# A minibinder against the KdsC phosphatase

A tryptophan sits on an exposed strand of the target, offering a binder a broad aromatic face, a ring NH and a stretch of backbone to pair with. The target is 3-deoxy-D-manno-octulosonate 8-phosphate phosphatase KdsC from an unclassified Elusimicrobiota organism, and the binder is a 71-residue miniprotein. All structures and binding effects described here come from computation, with none measured in the laboratory.

Target sequence: MKYPAGIAKKAGKIKLIAMDVDGVMTGGEIIVFDSGEELKIWNVKDRLGFHLVRLSGAPIKFAWITGRVSKQVSDRAREIGIEKLYQGCSNKREALKETMEEFGVKSEETVFIGDDLIDIPALREAGFAISPSDAPAEVRKEADYITKSIGGRGVIREVIEIVLKSQGLWAKAVSKYQ

Starting binder: SDDDRYRRLVLPVDVGGDVYEADLLYPRSPDDGDEEADRRAVLKALLATAERFGLPDIERAARARLAALDQ

Predicted structure:
């Protein structure tokens, strides 16, 4: 699939992919049972996407930045090997700036994927702002790229494919399965 | 610690050709000898939720897991 030249150029520089959790990796549903159980529904395509970056050898780090606190999120981040996790975060722009400083990456090397109004400051901070197609119009307006996928339906996988293809690393990433 | 107060169940589910993981976090029973009862209660809650929100593939997966507990 060919991307607009401006998208391929931005994606070619990426060293950090930071993202919200709910409404990006999930459909945005918050399901809490009467007994206190919580349910999140993850898309397996996204989980494999993280692994494809590792298989590609790309020098790309991941950050998850969420306003909620959830053991499921911390456990999944650890299982996948996510380099940075912020939970209970009210200022996602500052968390993103801290992450960029920690990893020695510039704004132009940074993706942020956000789906709601609270994400707008972080979308503006990132050099490559991305929004799911089902995000509000005010959020999509701030994005350099709007995914074909809606939240929870492979948004992260779509972004990773764009980045790896734009960096010439997609064939290496998928070679294990061929 | 907070990790000791909860259990986690991850259930793979195929929904319209896409594979998902239903990731459930639930309180550990004060009596650890009731781990199966905790798992059964959470699966029943998942089943009720799947019925309410019209998620038939999750519903079927939850029913299969409940049936397996009776084996």
């Amino acid at each position: 699939m060919k991307y607009p030249a401006g998208i391929a150029k931005k994606a070619g520089k990426i060293k950090l992919i930071a993202m919200d959790v709910d409404g990006v990796m999930t459909g945005g549903e918050i399901i809490v049972f009467d007994s206190g159980e919580e349910l999140k529904i993850w898309n397996v395509k996204d989980r494999l996407g993280f692994h494809l970056v590792r298989l590609s050898g790309a020098p790309i780090k991941f950050a998850w930045i969420t306003g909620r606190v959830s053991k499921q999120v911390s456990d999944r981040a650890r299982e996948i090997g996510i380099e940075k996790l912020y939970q209970g975060c009210s200022n996602k722009r500052e968390a993103l700036k801290e992450t960029m400083e920690e990893f020695g990456v510039k704004s132009e090397e940074t993706v942020f994927i956000g789906d709601d109004l609270i994400d707008i400051p972080a979308l503006r901070e990132a050099g490559f702002a991305i929004s799911p197609s089902d995000a509000p119009a005010e959020v999509r307006k701030e994005a350099d790229y709007i995914t074909k996928s809606i939240g929870g339906r492979g948004v992260i996988r779509e972004v990773i494919e764009i980045v790896l293809k734009s960096q010439g690393l997609w064939a290496k990433a998928v070679s294990k399965y061929q | 610690s907070d990790d000791d107060r909860y259990r986690r169940l991850v259930l793979p589910v195929d929904v319209g050709g896409d594979v998902y993981e239903a990731d459930l976090l639930y309180p550990r029973s004060p009596d650890d000898g009731d781990e199966e009862a905790d798992r059964r209660a959470v699966l029943k809650a998942l089943l009720a939720t799947a019925e309410r929100f019209g998620l038939p593939d999750i519903e079927r997966a939850a029913r299969a897991r409940l049936a397996a507990l009776d084996q």

That tryptophan is the target's Trp42. The binder lays its second strand alongside it, with Val19, Glu21, Asp23 and Leu25 making backbone hydrogen bonds to the target's Val44, Trp42, Lys40 and Glu38, respectively. The binder's first helix reaches the target's Phe33. Each variant below makes one swap in the baseline, the best design so far, and the swapped residue always belongs to the binder.

## The first helix, the pairing strand and a loop

T49I, in the first helix, scores about level with the baseline. Thr49 rests against the target's Phe33, and the larger isoleucine also reaches its Ile31 and Leu39. Meanwhile the binder's Leu24 loses Phe33 and its Val42 loses the target's Glu37, so the new hydrophobic contacts may simply offset the lost ones. The swap is not kept.

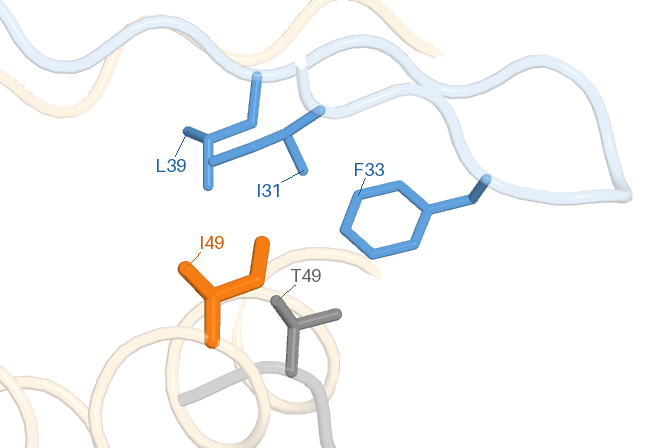
T49I beside the target's Ile31, Phe33 and Leu39, with the old side chain gray, the new one orange and target residues blue. Throughout, dashed lines are the polar contacts of just the one model drawn; the discussion ignores those that don't recur across predictions.

V19L, on the second strand, is predicted to stabilize the complex. Like valine, leucine touches the target's Val44 and hydrogen-bonds to its backbone, while the binder's Glu21 loses side-chain contact with the target's Trp42. These contacts do not explain the gain, though the longer side chain may fit Val44 more comfortably. Leu19 joins the baseline.

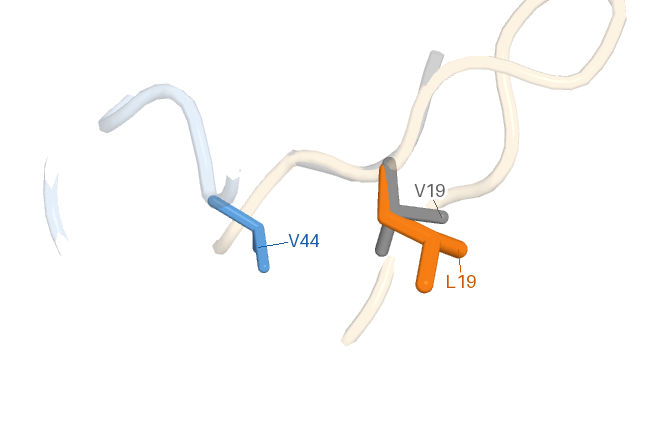
V19L with the target's Val44.

For A22G, further along that strand, the predicted effect is neutral. Both alanine and glycine only graze the target's Leu39 and Lys40, so the methyl group seems to contribute little. The backbone hydrogen bond from the binder's Leu19 to the target's Val44 disappears without an evident cost. Ala22 stays.

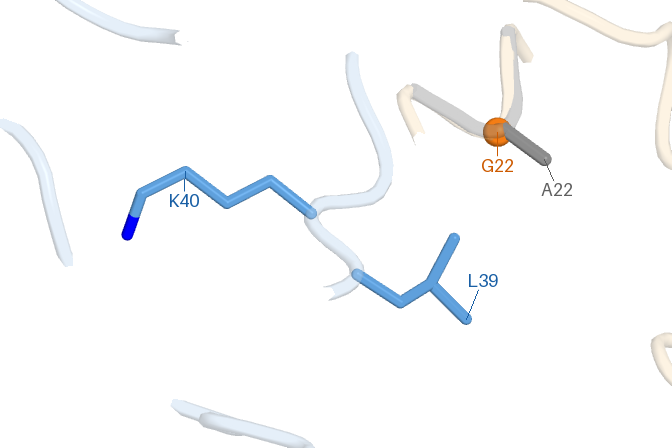
A22G with the target's Leu39 and Lys40.

D31N leaves the score essentially unchanged. This binder loop position has no lasting contact with the target as either aspartate or asparagine, which is probably why removing its charge matters so little. The baseline keeps Asp31.

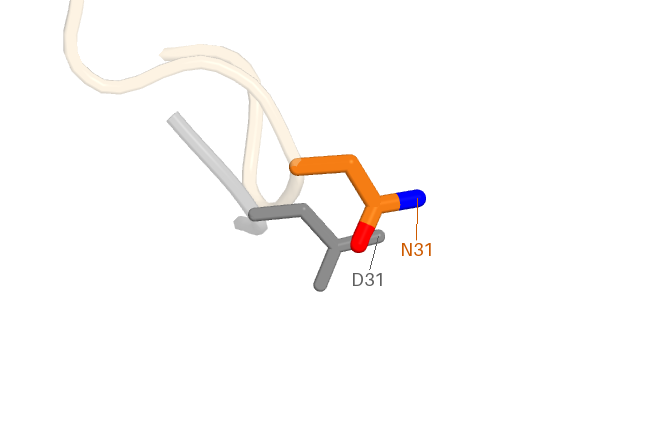
D31N, with no target residue near enough to be drawn.

## Around the target's Ile41, Phe33 and Lys45

Y20V, on the second strand, scores on a par with the baseline. Tyr20 lies against the target's Ile41, Trp42 and Asn43 and hydrogen-bonds to Asn43, whereas valine keeps only Ile41. The binder's Asp18 picks up a hydrogen bond to Asn43 and a salt bridge to the target's Arg153, which may compensate, although the binder's Leu24 and Leu46 both lose the target's Phe33. Tyrosine is retained, but its ring appears replaceable.

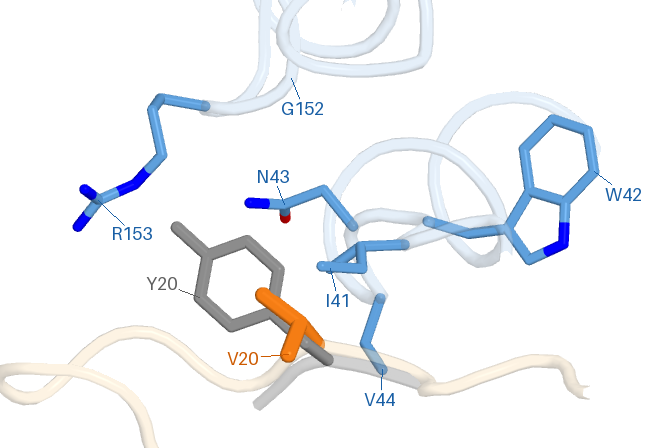
Y20V with the target's Ile41, Trp42, Asn43, Val44, Gly152 and Arg153.

L46I, in the first helix, has a negative predicted effect and is dropped. Leucine contacts the target's Phe33, while isoleucine only brushes its Leu39. New contacts from the binder's Tyr20 and Thr49 do not make up the difference. Since Y20V loses the same Phe33 contact without penalty, shape may be the better explanation: isoleucine branches next to the backbone and is less at home in a helix.

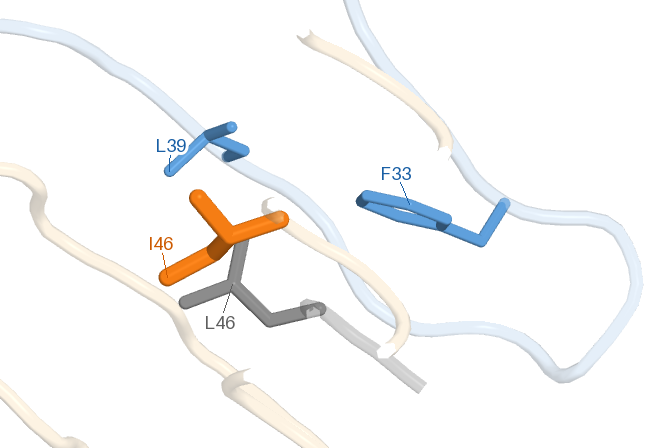
L46I with the target's Phe33 and Leu39.

D18R, on the second strand, is predicted to destabilize the complex. Asp18 forms a salt bridge with the target's Lys45. With arginine, the binder cannot be placed reliably, so there are no new contacts to interpret. The likely cause is that an attraction has become a repulsion between positive charges. Asp18 remains.

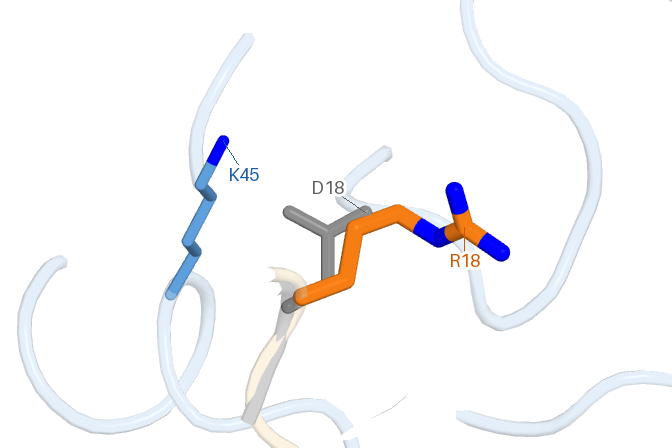
D18R with the target's Lys45.

Y20K scores below the baseline. Lysine keeps tyrosine's contact with the target's Ile41 and hydrogen-bonds to the backbone of its Gly152, but gives up Trp42 and Asn43 and brings a positive charge close to the target's Arg153. Valine gives up those same contacts harmlessly, which points to the charge as the problem. The swap is discarded.

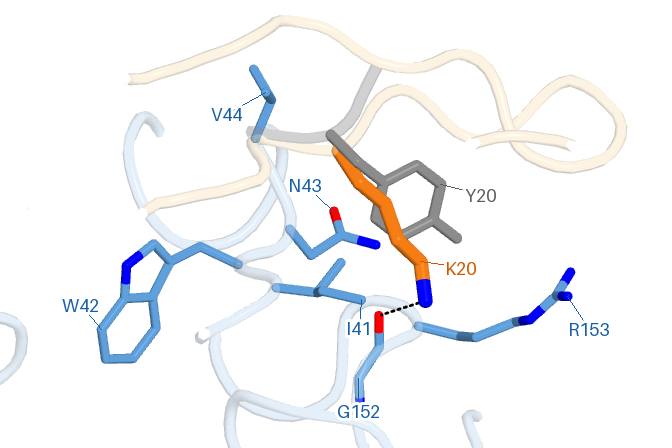
Y20K with the target's Ile41, Trp42, Asn43, Val44, Gly152 and Arg153.

Y20W is predicted to neither stabilize nor destabilize the complex. Tryptophan lies against the target's Ile41 and Arg153, and the binder's Asp18 takes over tyrosine's hydrogen bonding to the target's Asn43. Both a small and a large uncharged side chain therefore seem acceptable here if they reach Ile41. Tyr20 stays in the baseline.

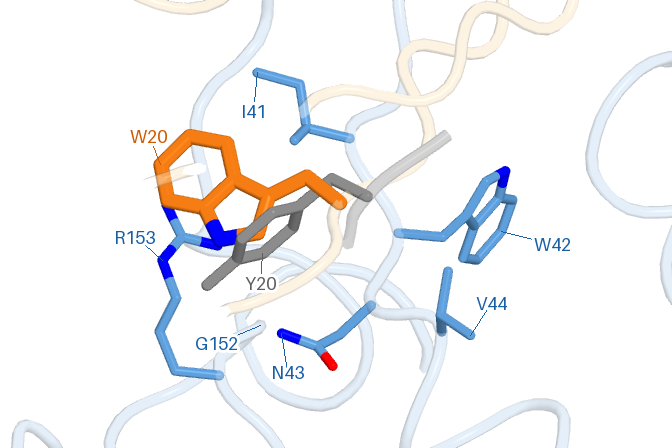
Y20W with the target's Ile41, Trp42, Asn43, Val44, Gly152 and Arg153.

## The middle of the strand pair

The predicted effect of E21L is strongly negative. Glu21 pairs with the backbone of the target's Trp42, touches its Val44 and forms a salt bridge with its Arg76. With leucine, the modelled complex has no trustworthy arrangement. Leucine could in principle make the same backbone bonds, so the missing carboxylate is the likeliest cause, especially with the target's Arg47 also nearby. Glutamate is kept.

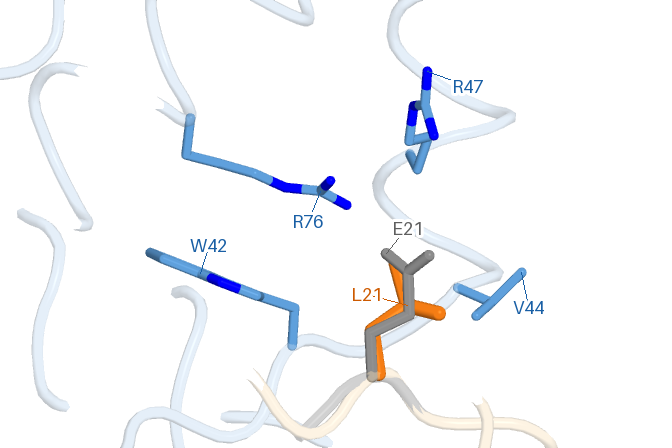
E21L with the target's Trp42, Val44, Arg47 and Arg76.

## The surface near the target's Phe33 and Glu37

T49S scores much the same as the baseline. Serine preserves threonine's contact with the target's Phe33, and the binder's Tyr20 gains one with the target's Arg153. Together with T49I, this suggests that the helix position is indifferent to modest changes in size and polarity. Thr49 is retained.

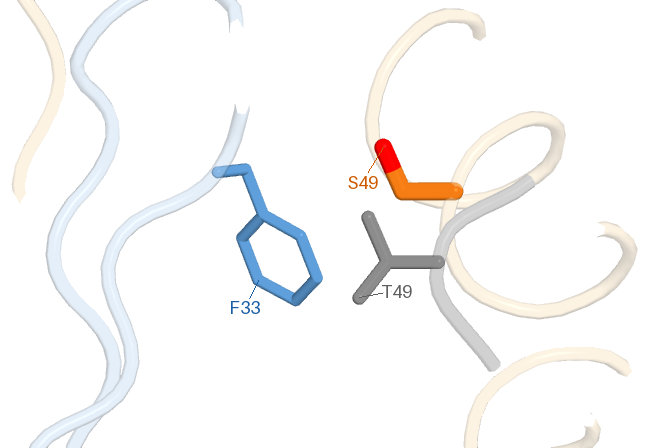
T49S with the target's Phe33.

R52Q, also in the first helix, has no appreciable predicted effect. Arginine makes only glancing contact with the target's Asp34, and glutamine has no consistent partner. Opposite charges that scarcely meet probably offer little to lose. Arg52 stays.

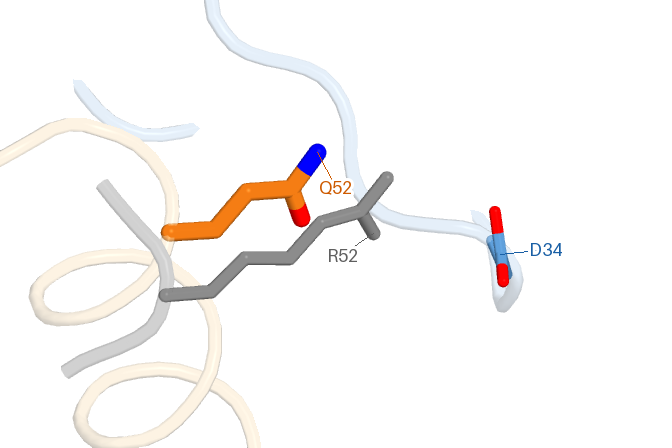
R52Q with the target's Asp34.

L24I, on the second strand, ties with the baseline in score and is not adopted. Both side chains touch the target's Phe33 and Leu39, and the binder's Phe53 gains the target's Ile31. The same substitution scores worse at helical position 46, but here it preserves the contacts, and strands generally accommodate isoleucine well.

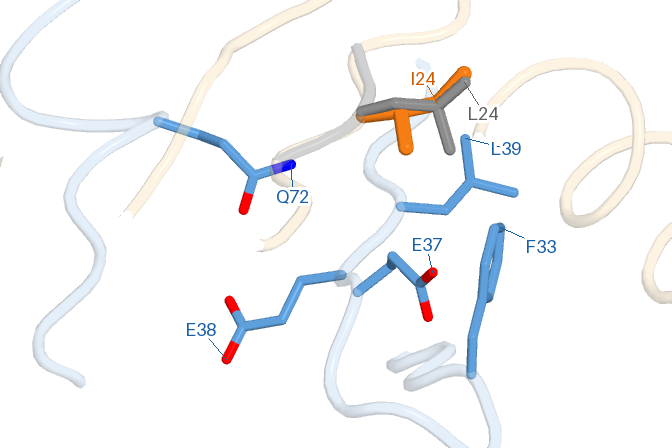
L24I with the target's Phe33, Glu37, Glu38, Leu39 and Gln72.

For V42R, in the first helix, the predicted effect is negligible. The binder's Val42 only skims the target's Glu37, and arginine forms no persistent contact despite its complementary charge. Elsewhere, the binder's Asp23 gains a hydrogen bond to the target's Gln72 and its Leu46 loses the target's Phe33. A nearby opposite charge is apparently not enough, and valine remains.

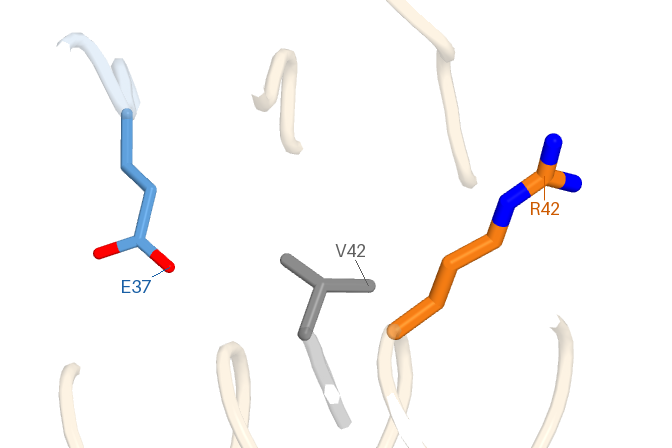
V42R with the target's Glu37.

## Along the pairing strand

D23N is predicted to destabilize the complex and is set aside. Asparagine keeps the backbone pairing with the target's Lys40 and the contacts with its Trp42 and Gln72, but loses aspartate's hydrogen bond to Trp42. A carboxylate is a stronger acceptor for the ring NH than an amide, and it may also suit the target's nearby Lys40 and Arg76. Other contacts shift too, with the binder's Arg8 leaving the target's Asp75 and its Tyr26 leaving the target's Glu37.

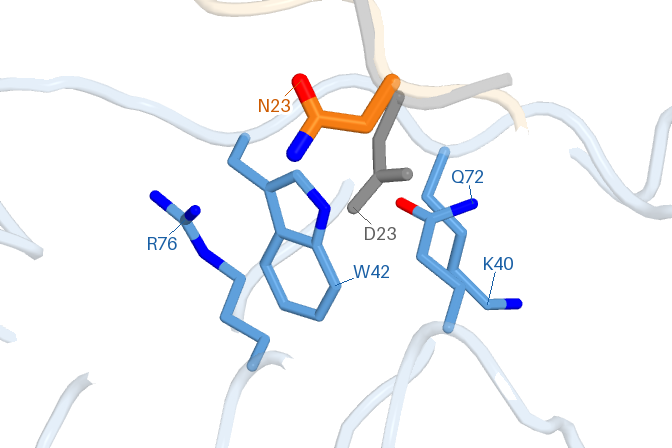
D23N with the target's Lys40, Trp42, Gln72 and Arg76.

L19N scores far above the baseline and replaces it. Asparagine makes the same backbone hydrogen bond and contact with the target's Val44 as leucine, so its own contacts do not account for the gain. The binder's Tyr20 trades its hydrogen bond to the target's Asn43 for contact with Arg153, Glu21 regains the target's Trp42, and Asp23 adds a hydrogen bond to its Gln72. The binder's Leu24 and Leu46 lose the target's Phe33. The strand may be seated better, and since leucine and asparagine both improve on valine, moving the side-chain branch away from the backbone may help.

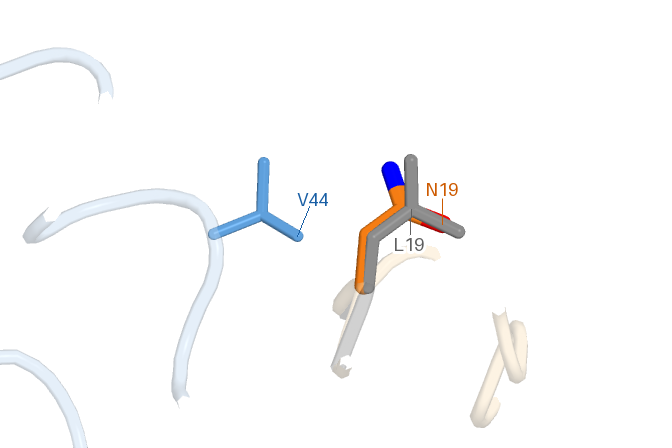
L19N with the target's Val44.

Y20S has a negative predicted effect. In this baseline, Tyr20 contacts the target's Ile41, Asn43 and Arg153 and hydrogen-bonds to Arg153, whereas serine only brushes the target's strand. The binder's Gly16 and Asp18 engage Arg153 instead, but its Glu21 loses side-chain contact with the target's Trp42 and its Asp23 loses hydrogen bonding to the target's Gln72. Unlike valine and tryptophan, tested on the earlier baseline, serine seems too small and polar to cover Ile41. Tyrosine stays.

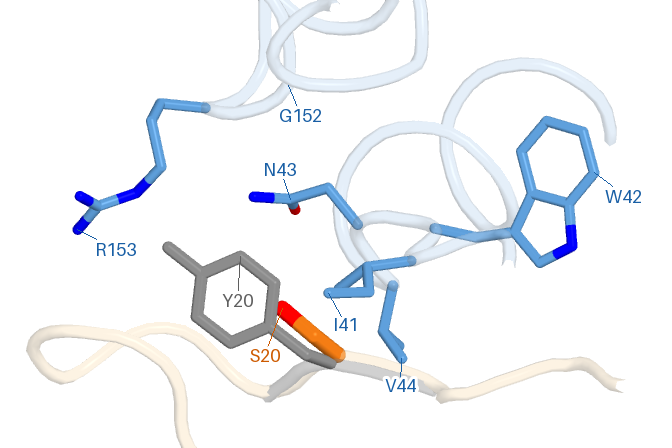
Y20S with the target's Ile41, Trp42, Asn43, Val44, Gly152 and Arg153.

Y26R, at the far end of the second strand, is predicted to stabilize the complex and is carried forward. Tyrosine rests against the target's Glu37, and arginine keeps that contact while adding a salt bridge. The binder's Pro27, Leu55 and Ile58 also reach the target's Gly36, Glu29 and Ile41, respectively, while its Thr49 loses the target's Ile31. The charge pair probably helps because, unlike the arginine of V42R, this one is positioned to meet Glu37.

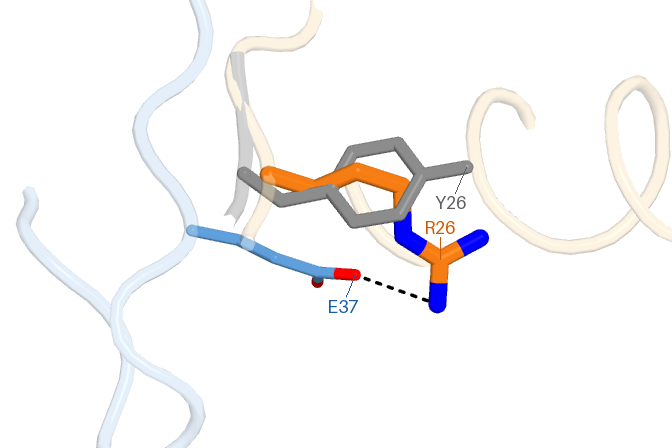
Y26R with the target's Glu37.

## The whole interface

The best design carries V19N, reached by way of leucine, and Y26R. It scores far above the starting binder, and its interface is predicted with confidence.

Final binder: SDDDRYRRLVLPVDVGGDNYEADLLRPRSPDDGDEEADRRAVLKALLATAERFGLPDIERAARARLAALDQ

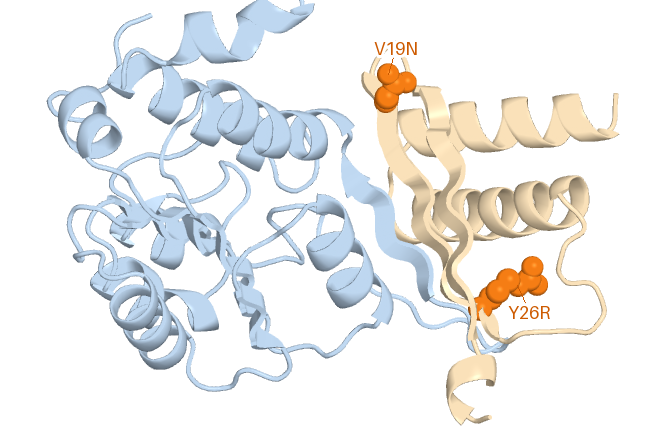
The final complex, with the target pale blue, the binder pale orange and the side chains that differ from the start shown as orange spheres.

The predictions favor a binder strand that pairs with the target's backbone from Glu38 to Val44 and presents well-placed charges. On the binder, that means Asp18 for the target's Lys45, Glu21 for its Arg47 and Arg76, Asp23 for its Trp42 and Gln72, and Arg26 for its Glu37. Asparagine is the best residue tried at binder position 19, for reasons that remain uncertain. Position 20 appears to need an uncharged side chain large enough to cover the target's Ile41.

The binder's helices cover the target's Ile31, Phe33, Leu39 and Ile41, with leucine preferred over isoleucine at binder position 46. The swaps tried at binder positions 22, 24, 31, 42, 49 and 52 make little predicted difference. What the predictions disfavor is positive charge at binder position 18 or 20, a residue as small and polar as serine at 20, and removal of the carboxylate at 23 or, above all, at 21.